# Antibody Fv substitutions against a Variovorax LysR-family protein

The target was a regulatory helix-turn-helix protein of the LysR family, from an unclassified Variovorax.

Target sequence: MHQMNSMDMNLLAALDALLSTGSVSAAAERMHLSAPAMSHTLARIREALGDSVLVRAGRKLIPTPRAQAMREPLRRLMADALLLM

Starting Fv (heavy chain H: and light chain L:, each numbered sequentially): VH: EVQLVESGGALVQPGRSLRLSCAASGFTFSNSEMHWVRQAPGKGLEWVSGIARSGTPMGYADSVKGRFTISRDNAKNSLYLQVNSLRAEDTALYYCVKNEEDDNPYSISYEGFDYWGQGTLVTVSS VL: DIVMTQFPLSLPVTPGEPASISCRSSQSVLLLDIINVLDWYLQKPGQSPQLLIYLASNRASGVPDRFSGSGSGTDFTLKISRVEAEDVGVYYCMQGFDRSTFGQGTRLEIK

Here is the predicted structure of the unmutated complex.
């Protein structure tokens, strides 16, 4: 809620792509971004949310509890946004 | 025991097409990123393309972009590479490779290519 | 594309001696400020490549302790503390940060 003004639809779409593909490279491909651009986009999402979004767990990057909780609401939001367009 | 068995390589004329296949077993195929890497005779390794667990392509090498299409069929434990408009420089041994399995659909695993097949040879010659 | 440059390209080594191979990327391969997506592979004569080191410093399963990786960002090193005859082959670094690219390879030979 507190960071809604710093989030835009492009950041939300990028976050949805990251969480749904399970691959930074695949998300970047879907968004027509380079991997460096996706990394910068994640940094902007982190700042807007005040949350790490993805953290290292041994050999893996996993969603934070907050990012995991956002997954289904975000997917619904993106679906509703497409219906308006 | 992990096995990756490539097939579909052949001797073909320039401009032709082939479909390369990789049959996977001994691991949960749907939990792994899959990739194609090629090696021209006497040359080094070149990454060709990768595909996420979801089936979303992870990109293509500039040398093949627009001509090659990666795909997977998780129900058949199979990886594919459609290779169109073949050129002499596409002559290579094509390896099927996998990344480590990850059973969390929302996590990202960045381990290297832990298993490689033996390769299928594509020769493009007039 | 990210260019990966290895040196040396040819590395003759006396058995039992250490060896060191360097890999430099044209841009940082540090993903999300967390992970150096840099792997090392060995291709022994007549074989498919095999993973040695992933994410700059992690040994793959079954890889002996004499192999170690280090580095961050753009500069990476593979070290073999004591070269054995079975280590002969071509060593490749690979970045997985953006559309994976390999270095040109370092041929390690016993002199």

All structures and binding effects here are computed estimates that only experiments could confirm.

## 1. H:p.Ser107Trp

In the starting template, H:Ser107 of CDR-H3 grazed target Gly22 and the Lys60 to Pro63 strand. The predicted binding outlook for H:p.Ser107Trp was negative, and the template stayed. The variant could not be placed reliably; an indole was probably too bulky so close to the strand.

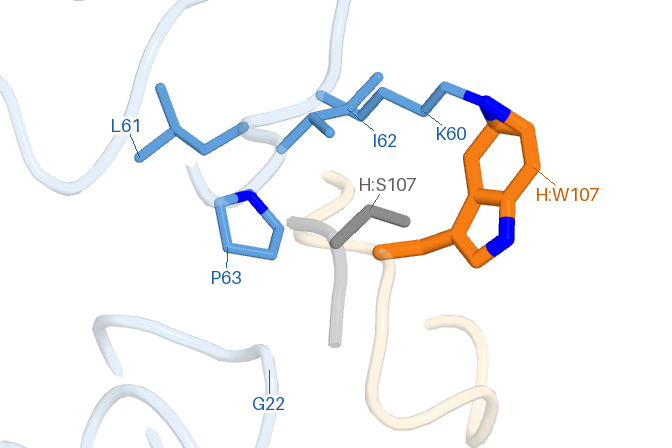
H:p.Ser107Trp beside target Gly22 and Lys60 to Pro63, with the old side chain gray, the new one orange and target residues blue. Each close-up shows one of several predicted models, with close polar atoms joined by dashes; the text follows the consensus of the predictions, so the two can differ.

## 2. H:p.Pro57Arg and H:p.Tyr106Glu

H:Pro57 in CDR-H2 brushed target Ala26 and Glu29. H:Tyr106 in CDR-H3 lay against target Pro63, Gln68 and Arg71, hydrogen-bonding to the arginine. Computed binding for the pair was far weaker, so neither was kept. No dependable pose emerged. Losing the aromatic surface or proline's rigidity could each have been responsible.

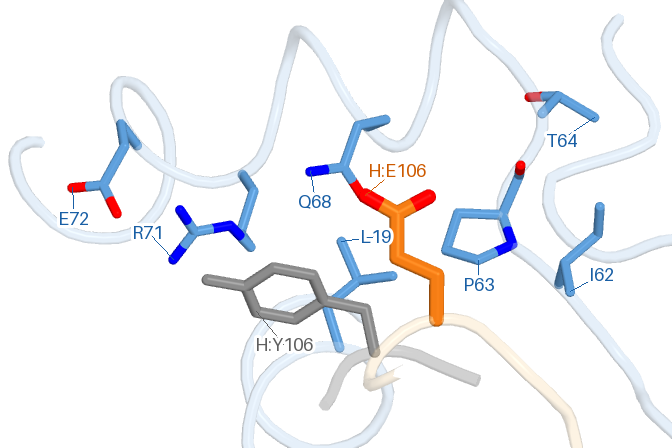
H:p.Tyr106Glu, overlaid on the earlier pose, near target Pro63, Gln68 and Arg71.

## 3. H:p.Ser109Gly

H:Ser109 in CDR-H3 made only glancing contact with target Arg59. Frankly, the glycine variant looked like a step backward in the predictions and was dropped. Its placement was uncertain. So faint a contact explained little, but glycine may have loosened the loop.

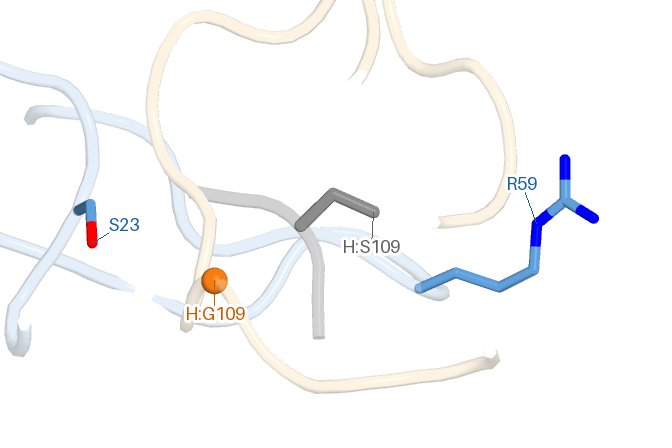
H:p.Ser109Gly, overlaid on the earlier pose, near target Ser23 and Arg59.

## 4. H:p.Met58Ser and H:p.Tyr106Gly

H:Met58 in CDR-H2 rested on the target helix at Ser25 and Ala26, while H:Tyr106 covered target Pro63, Gln68 and Arg71. In the modelled complex, this pair reduced affinity, leaving the template unchanged. The variant had no trustworthy pose. Both substitutions removed packing surface, a plausible cost that could not be assigned to either alone.

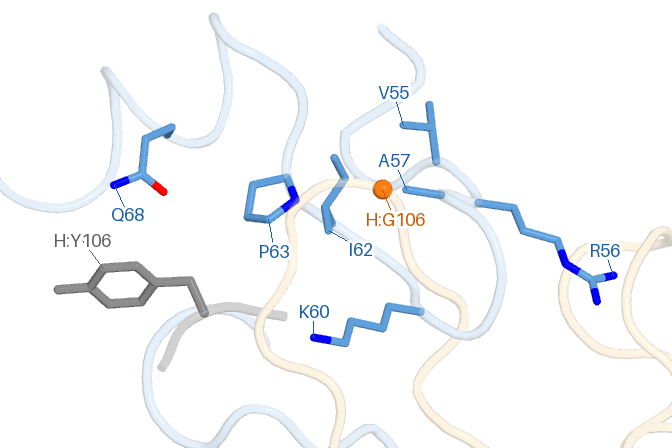
H:p.Tyr106Gly, overlaid on the earlier pose, near target Ile62, Pro63 and Gln68.

## 5. H:p.Ser107Ala

This substitution removed the hydroxyl from H:Ser107, which skimmed target Gly22 and Lys60 to Pro63. The predicted outlook was neutral, and serine stayed. Alanine kept the same light contacts, although H:Glu111 lost its salt bridge to target Arg59. Small size apparently mattered more here than the hydroxyl.

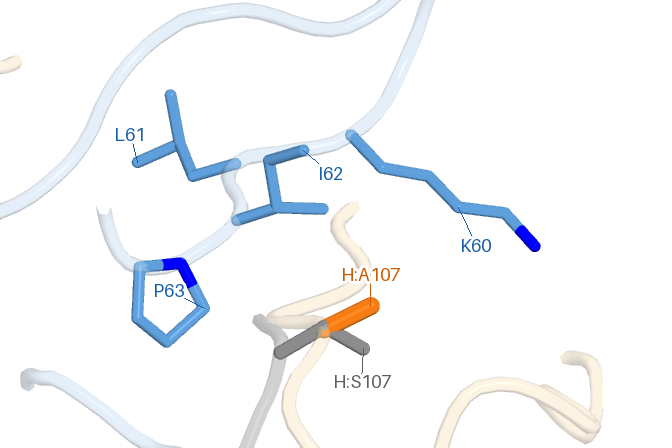
H:p.Ser107Ala beside target Lys60, Leu61, Ile62 and Pro63.

## 6. H:p.Asp102Trp

H:Asp102 in CDR-H3 leaned on target Lys60 and formed a salt bridge with it. Binding computed for the tryptophan variant was weaker, and it was discarded. No pose was convincing. A large ring probably suited the lysine's surroundings less well than a compact polar group.

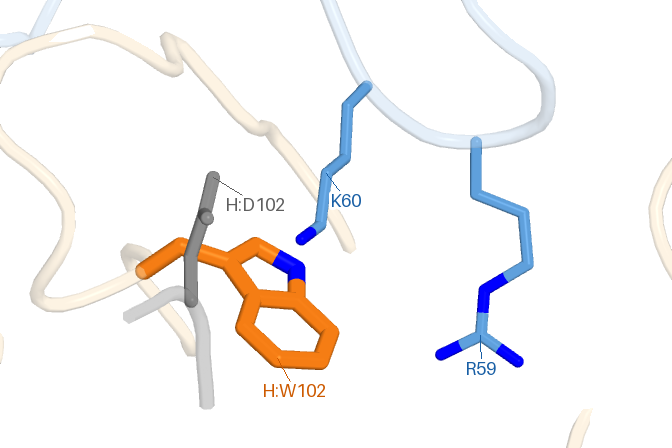
H:p.Asp102Trp near target Arg59 and Lys60.

## 7. H:p.Tyr110Ile

H:Tyr110 in CDR-H3 sat against target Leu61. The isoleucine variant looked like an improvement in the predictions and became the template.

H:Ile110 contacted target Arg59, Lys60 and Leu61 and made a backbone-to-backbone hydrogen bond with Arg59. H:Ser109 and H:Ser54 gained hydrogen bonds to the backbone of target Gly22 and Thr21, respectively, and H:Ile108 reached target Leu18. H:Glu111 lost its salt bridge to target Arg59. A β-branched hydrophobic residue favors an extended backbone, which may have helped the loop settle along the target strand.

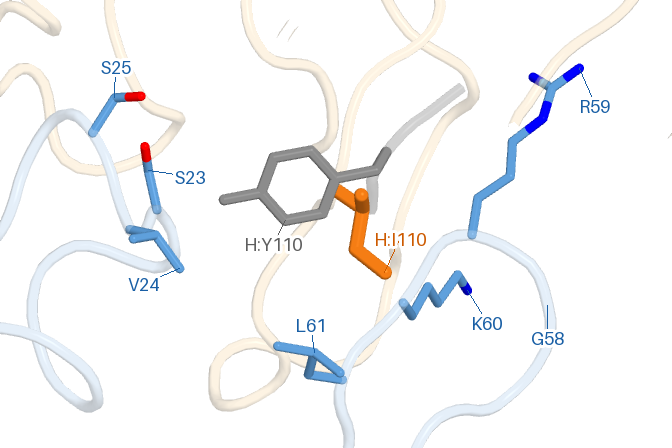
H:p.Tyr110Ile beside target Val24, Arg59, Lys60 and Leu61.

## 8. H:p.Glu33Asp

H:Glu33 in CDR-H1 lay at the edge of contact with target Gly22 and Ser23. For the modelled complex, aspartate was an affinity-enhancing change, and it joined the template.

H:Asp33 itself had no consistent target contact. Elsewhere, H:Ser109 added a hydrogen bond to the target Gly22 backbone and H:Glu111 one to target Ser25, while H:Ile110 lost its backbone bond. The benefit seemed indirect: perhaps the shorter acid left CDR-H3 more room.

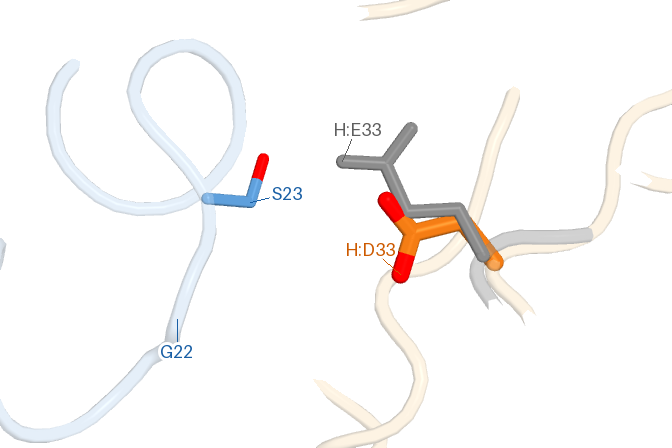
H:p.Glu33Asp near target Gly22 and Ser23.

## 9. H:p.Asp102Asn and L:p.Leu32Phe

H:Asp102 formed a salt bridge with target Lys60. L:Leu32 in CDR-L1 touched target Ser39 and Leu42, and its backbone hydrogen-bonded to Ser39 and Arg46. The pair's predicted binding outlook was positive, and both substitutions entered the template.

H:Asn102 stayed against target Lys60 without the charge pairing. L:Phe32 kept the leucine's interactions and also reached target Leu18, Val24, Leu54 and Leu61, while H:Ile110 recovered its backbone bond. Filling this hydrophobic pocket was an attractive explanation, but neither substitution was tested alone.

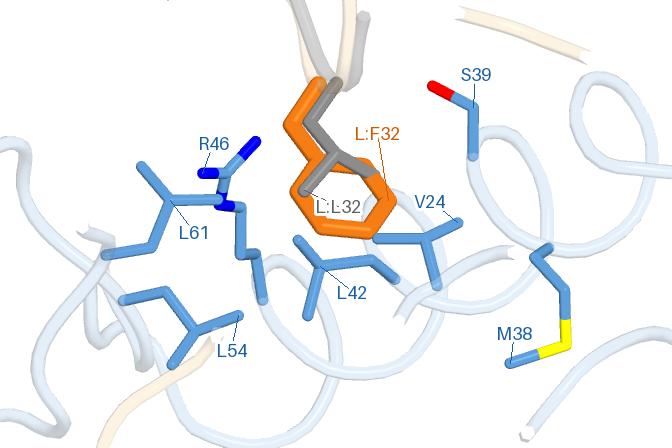
L:p.Leu32Phe among target Val24, Ser39, Leu42, Arg46, Leu54 and Leu61.

## 10. H:p.Ser54His and H:p.Ser107Leu

H:Ser54 in CDR-H2 touched target Thr21 and hydrogen-bonded to its backbone; H:Ser107 now rested on target Ile62. Computed binding was weaker for the pair, and the template stood. H:His54 made no lasting contact. H:Leu107 met target Lys60 as well as Ile62, but H:Tyr106 slipped off target Pro63. Either larger residue may have disturbed a close fit.

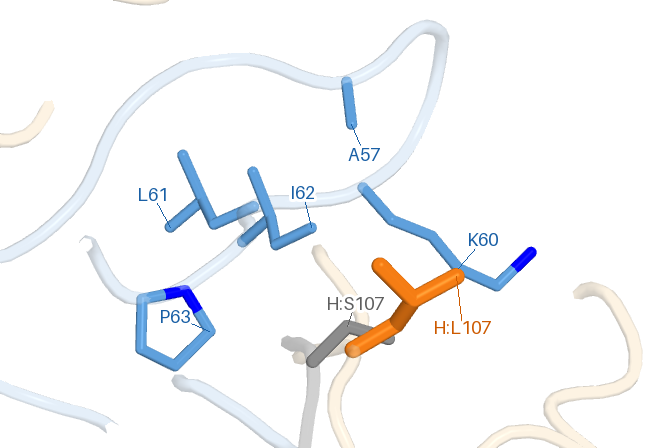
H:p.Ser107Leu beside target Ala57 and Lys60 to Pro63.

## 11. H:p.Asn102Gln and L:p.Leu55Tyr

H:Asn102 lay against target Lys60, and L:Leu55 in CDR-L2 against target Arg59. On prediction, this variant looked like a wash and was not adopted. H:Gln102 retained the lysine contact, while L:Tyr55 added target Arg56 and a hydrogen bond to the Arg59 backbone. However, H:Ile110 lost its own bond to that backbone and H:Tyr106 left target Pro63, so gains and losses may have cancelled.

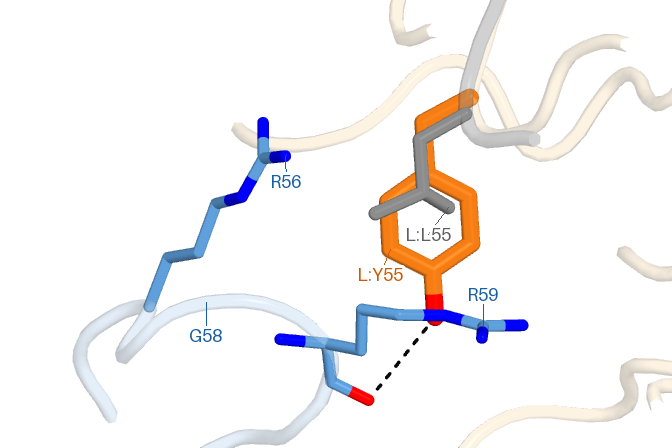
L:p.Leu55Tyr beside target Arg56, Gly58 and Arg59.

## 12. L:p.Ile35Val

L:Ile35 in CDR-L1 nestled against target Arg56 and Leu61. In the modelled complex, valine was a strongly affinity-reducing change, so isoleucine remained.

L:Val35 held no stable contact. H:Glu100 also lost its salt bridge to target Arg59, and H:Tyr106 parted from target Pro63 and Gln68. Such distant effects from removing a single carbon suggested that isoleucine's reach helped set the whole binding orientation.

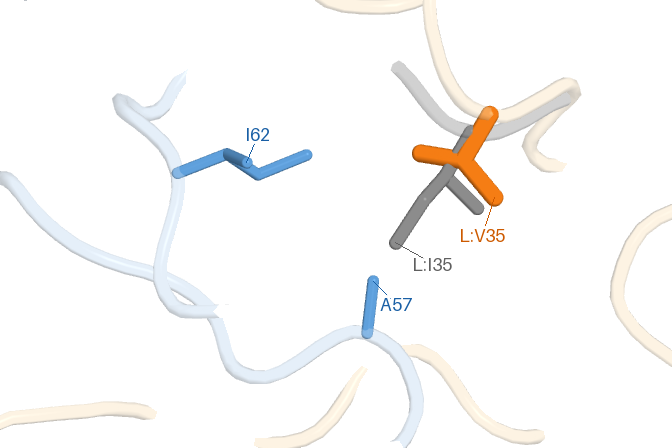
L:p.Ile35Val, with the old binder overlaid on the new pose, near target Ala57 and Ile62.

## 13. H:p.Ile110Phe and L:p.Leu31Gly

H:Ile110 contacted target Arg59 and Leu61, with a backbone bond to the former; L:Leu31 in CDR-L1 covered target Val24. The predicted outlook was neutral, and the template was retained.

H:Phe110 kept target Leu61 and reached Val24 but gave up Arg59, while L:Gly31 merely brushed target Ser39. The ring may have supplied the Val24 packing that the leucine left behind, so neither substitution could be assumed neutral alone.

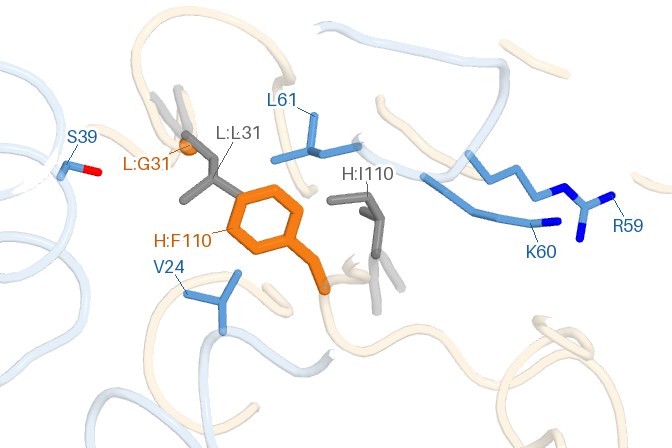
H:p.Ile110Phe and L:p.Leu31Gly near target Val24, Ser39, Arg59 and Leu61.

## 14. H:p.Asn102Arg

H:Asn102 sat against target Lys60. The calculation gave weaker binding with arginine, which was not kept. H:Arg102 scarcely met the lysine, and H:Ser54 lost hold of target Thr21. Like-charge repulsion probably contributed; given the tryptophan result, bulk may have too.

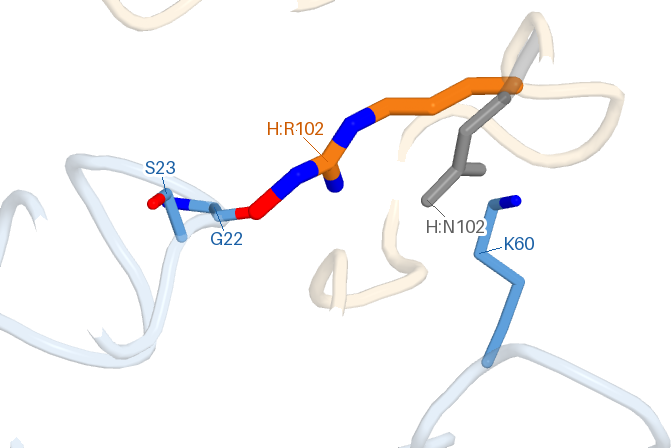
H:p.Asn102Arg near target Gly22, Ser23 and Lys60.

## 15. H:p.Thr56Ser and H:p.Ser109Gly

H:Thr56 in CDR-H2 touched target Thr21 and Ala26, and H:Ser109 shared a backbone hydrogen bond with target Gly22. Frankly, the pair looked like a large step backward in the predictions, and the template stayed.

H:Gly109 preserved the backbone bond, but H:Ser56 disengaged, H:Ser54 left target Thr21 and H:Met58 left target Ser25. Threonine's methyl may have helped seat CDR-H2, although the glycine, unfavorable alone in an earlier template, could have shared the blame.

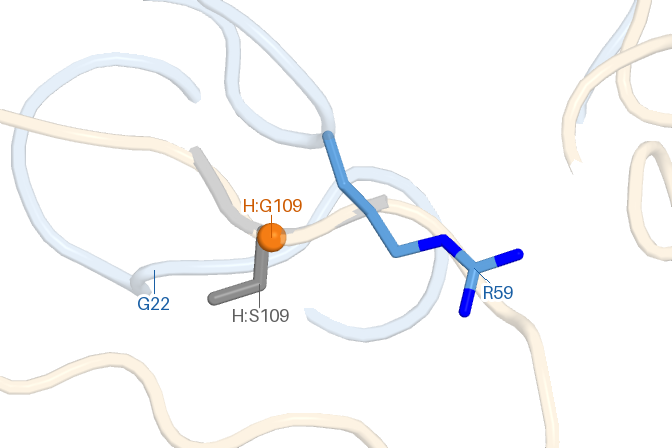
H:p.Ser109Gly near target Gly22 and Arg59.

## 16. H:p.Ile110Ala

H:Ile110 lay along target Arg59 and Leu61, backbone-bonded to the arginine. Alanine was an affinity-reducing change in the modelled complex and was set aside. H:Ala110 kept no regular contact, even through its backbone. A substantial hydrophobic side chain was probably needed to hold this part of the loop against the target.

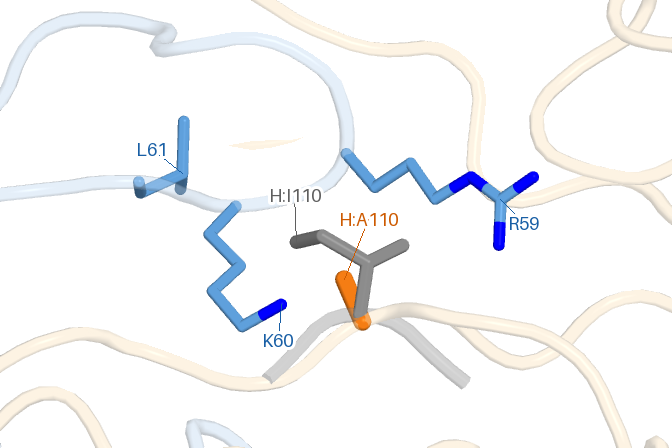
H:p.Ile110Ala beside target Arg59, Lys60 and Leu61.

## 17. H:p.Thr56Tyr

H:Thr56 rested on target Thr21 and Ala26. The predicted outlook for tyrosine was strongly negative, and threonine stayed. H:Tyr56 only grazed target Arg30, while H:Ser54 and H:Met58 again lost target Thr21 and Ser25, respectively. Similar losses with serine and tyrosine suggested a site closely matched to threonine's size and shape.

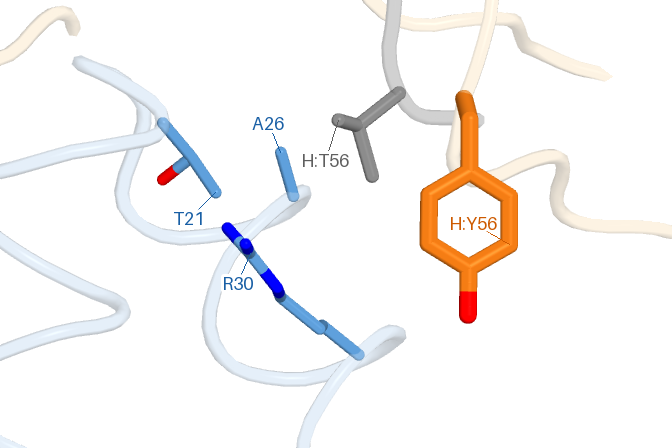
H:p.Thr56Tyr near target Thr21, Ala26 and Arg30.

## 18. L:p.Leu55Trp

L:Leu55 leaned on target Arg59. Computed binding was essentially unaltered with tryptophan, so leucine remained. L:Trp55 spread across target Arg56, Arg59 and Lys60, but H:Ile110 lost Arg59 and L:Ile34 lost Arg56. As in the tyrosine variant, the ring seemed to gain contacts at the expense of other residues.

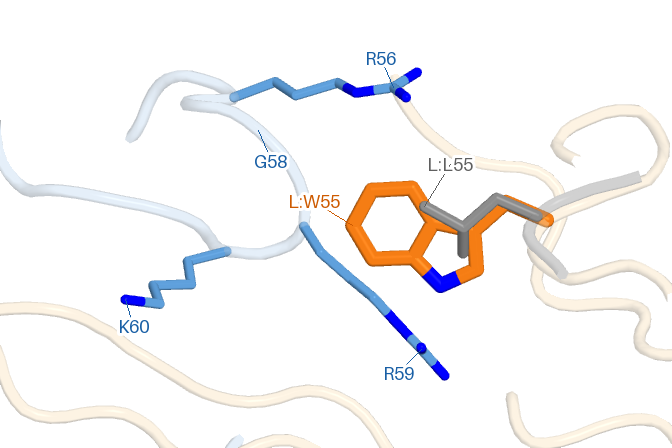
L:p.Leu55Trp beside target Arg56, Gly58, Arg59 and Lys60.

## The final design and what the target favors

The best design was variant 9, carrying H:p.Glu33Asp, H:p.Asp102Asn, H:p.Tyr110Ile and L:p.Leu32Phe. It was predicted to bind far better than the start, with moderate confidence in the modelled interface.

Final sequence: VH: EVQLVESGGALVQPGRSLRLSCAASGFTFSNSDMHWVRQAPGKGLEWVSGIARSGTPMGYADSVKGRFTISRDNAKNSLYLQVNSLRAEDTALYYCVKNEENDNPYSISIEGFDYWGQGTLVTVSS VL: DIVMTQFPLSLPVTPGEPASISCRSSQSVLLFDIINVLDWYLQKPGQSPQLLIYLASNRASGVPDRFSGSGSGTDFTLKISRVEAEDVGVYYCMQGFDRSTFGQGTRLEIK

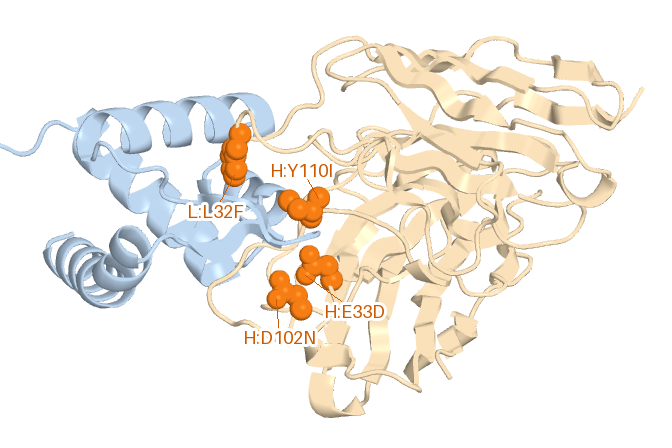
The whole final complex, with the target pale blue, the binder pale orange and side chains that differ from the start as orange spheres.

The predictions favored hydrophobic packing around target Leu61, supported by backbone hydrogen bonds from H:Ile108, H:Ser109 and H:Ile110 to target Leu61, Gly22 and Arg59, respectively. Isoleucine suited both H:110 and L:35. L:Phe32 filled the neighboring pocket and H:Tyr106 covered target Pro63, Gln68 and Arg71, although both positions were varied only in pairs.

Near target Thr21 to Ala26, the predictions preferred compact residues: threonine at H:56, aspartate at H:33 and, less certainly, serine at H:54. On the basic face, H:Glu100 and H:Asp114 paired with target Arg59, whereas a neutral amide at H:102 sufficed beside target Lys60. Serine or alanine suited H:107.

The predictions argued against tryptophan or arginine at H:102, bulk at H:56 or H:107, glycine at H:109, valine at L:35 and alanine at H:110. Larger rings at L:55 added contacts without a predicted gain, so a new contact is best judged together with what it displaces.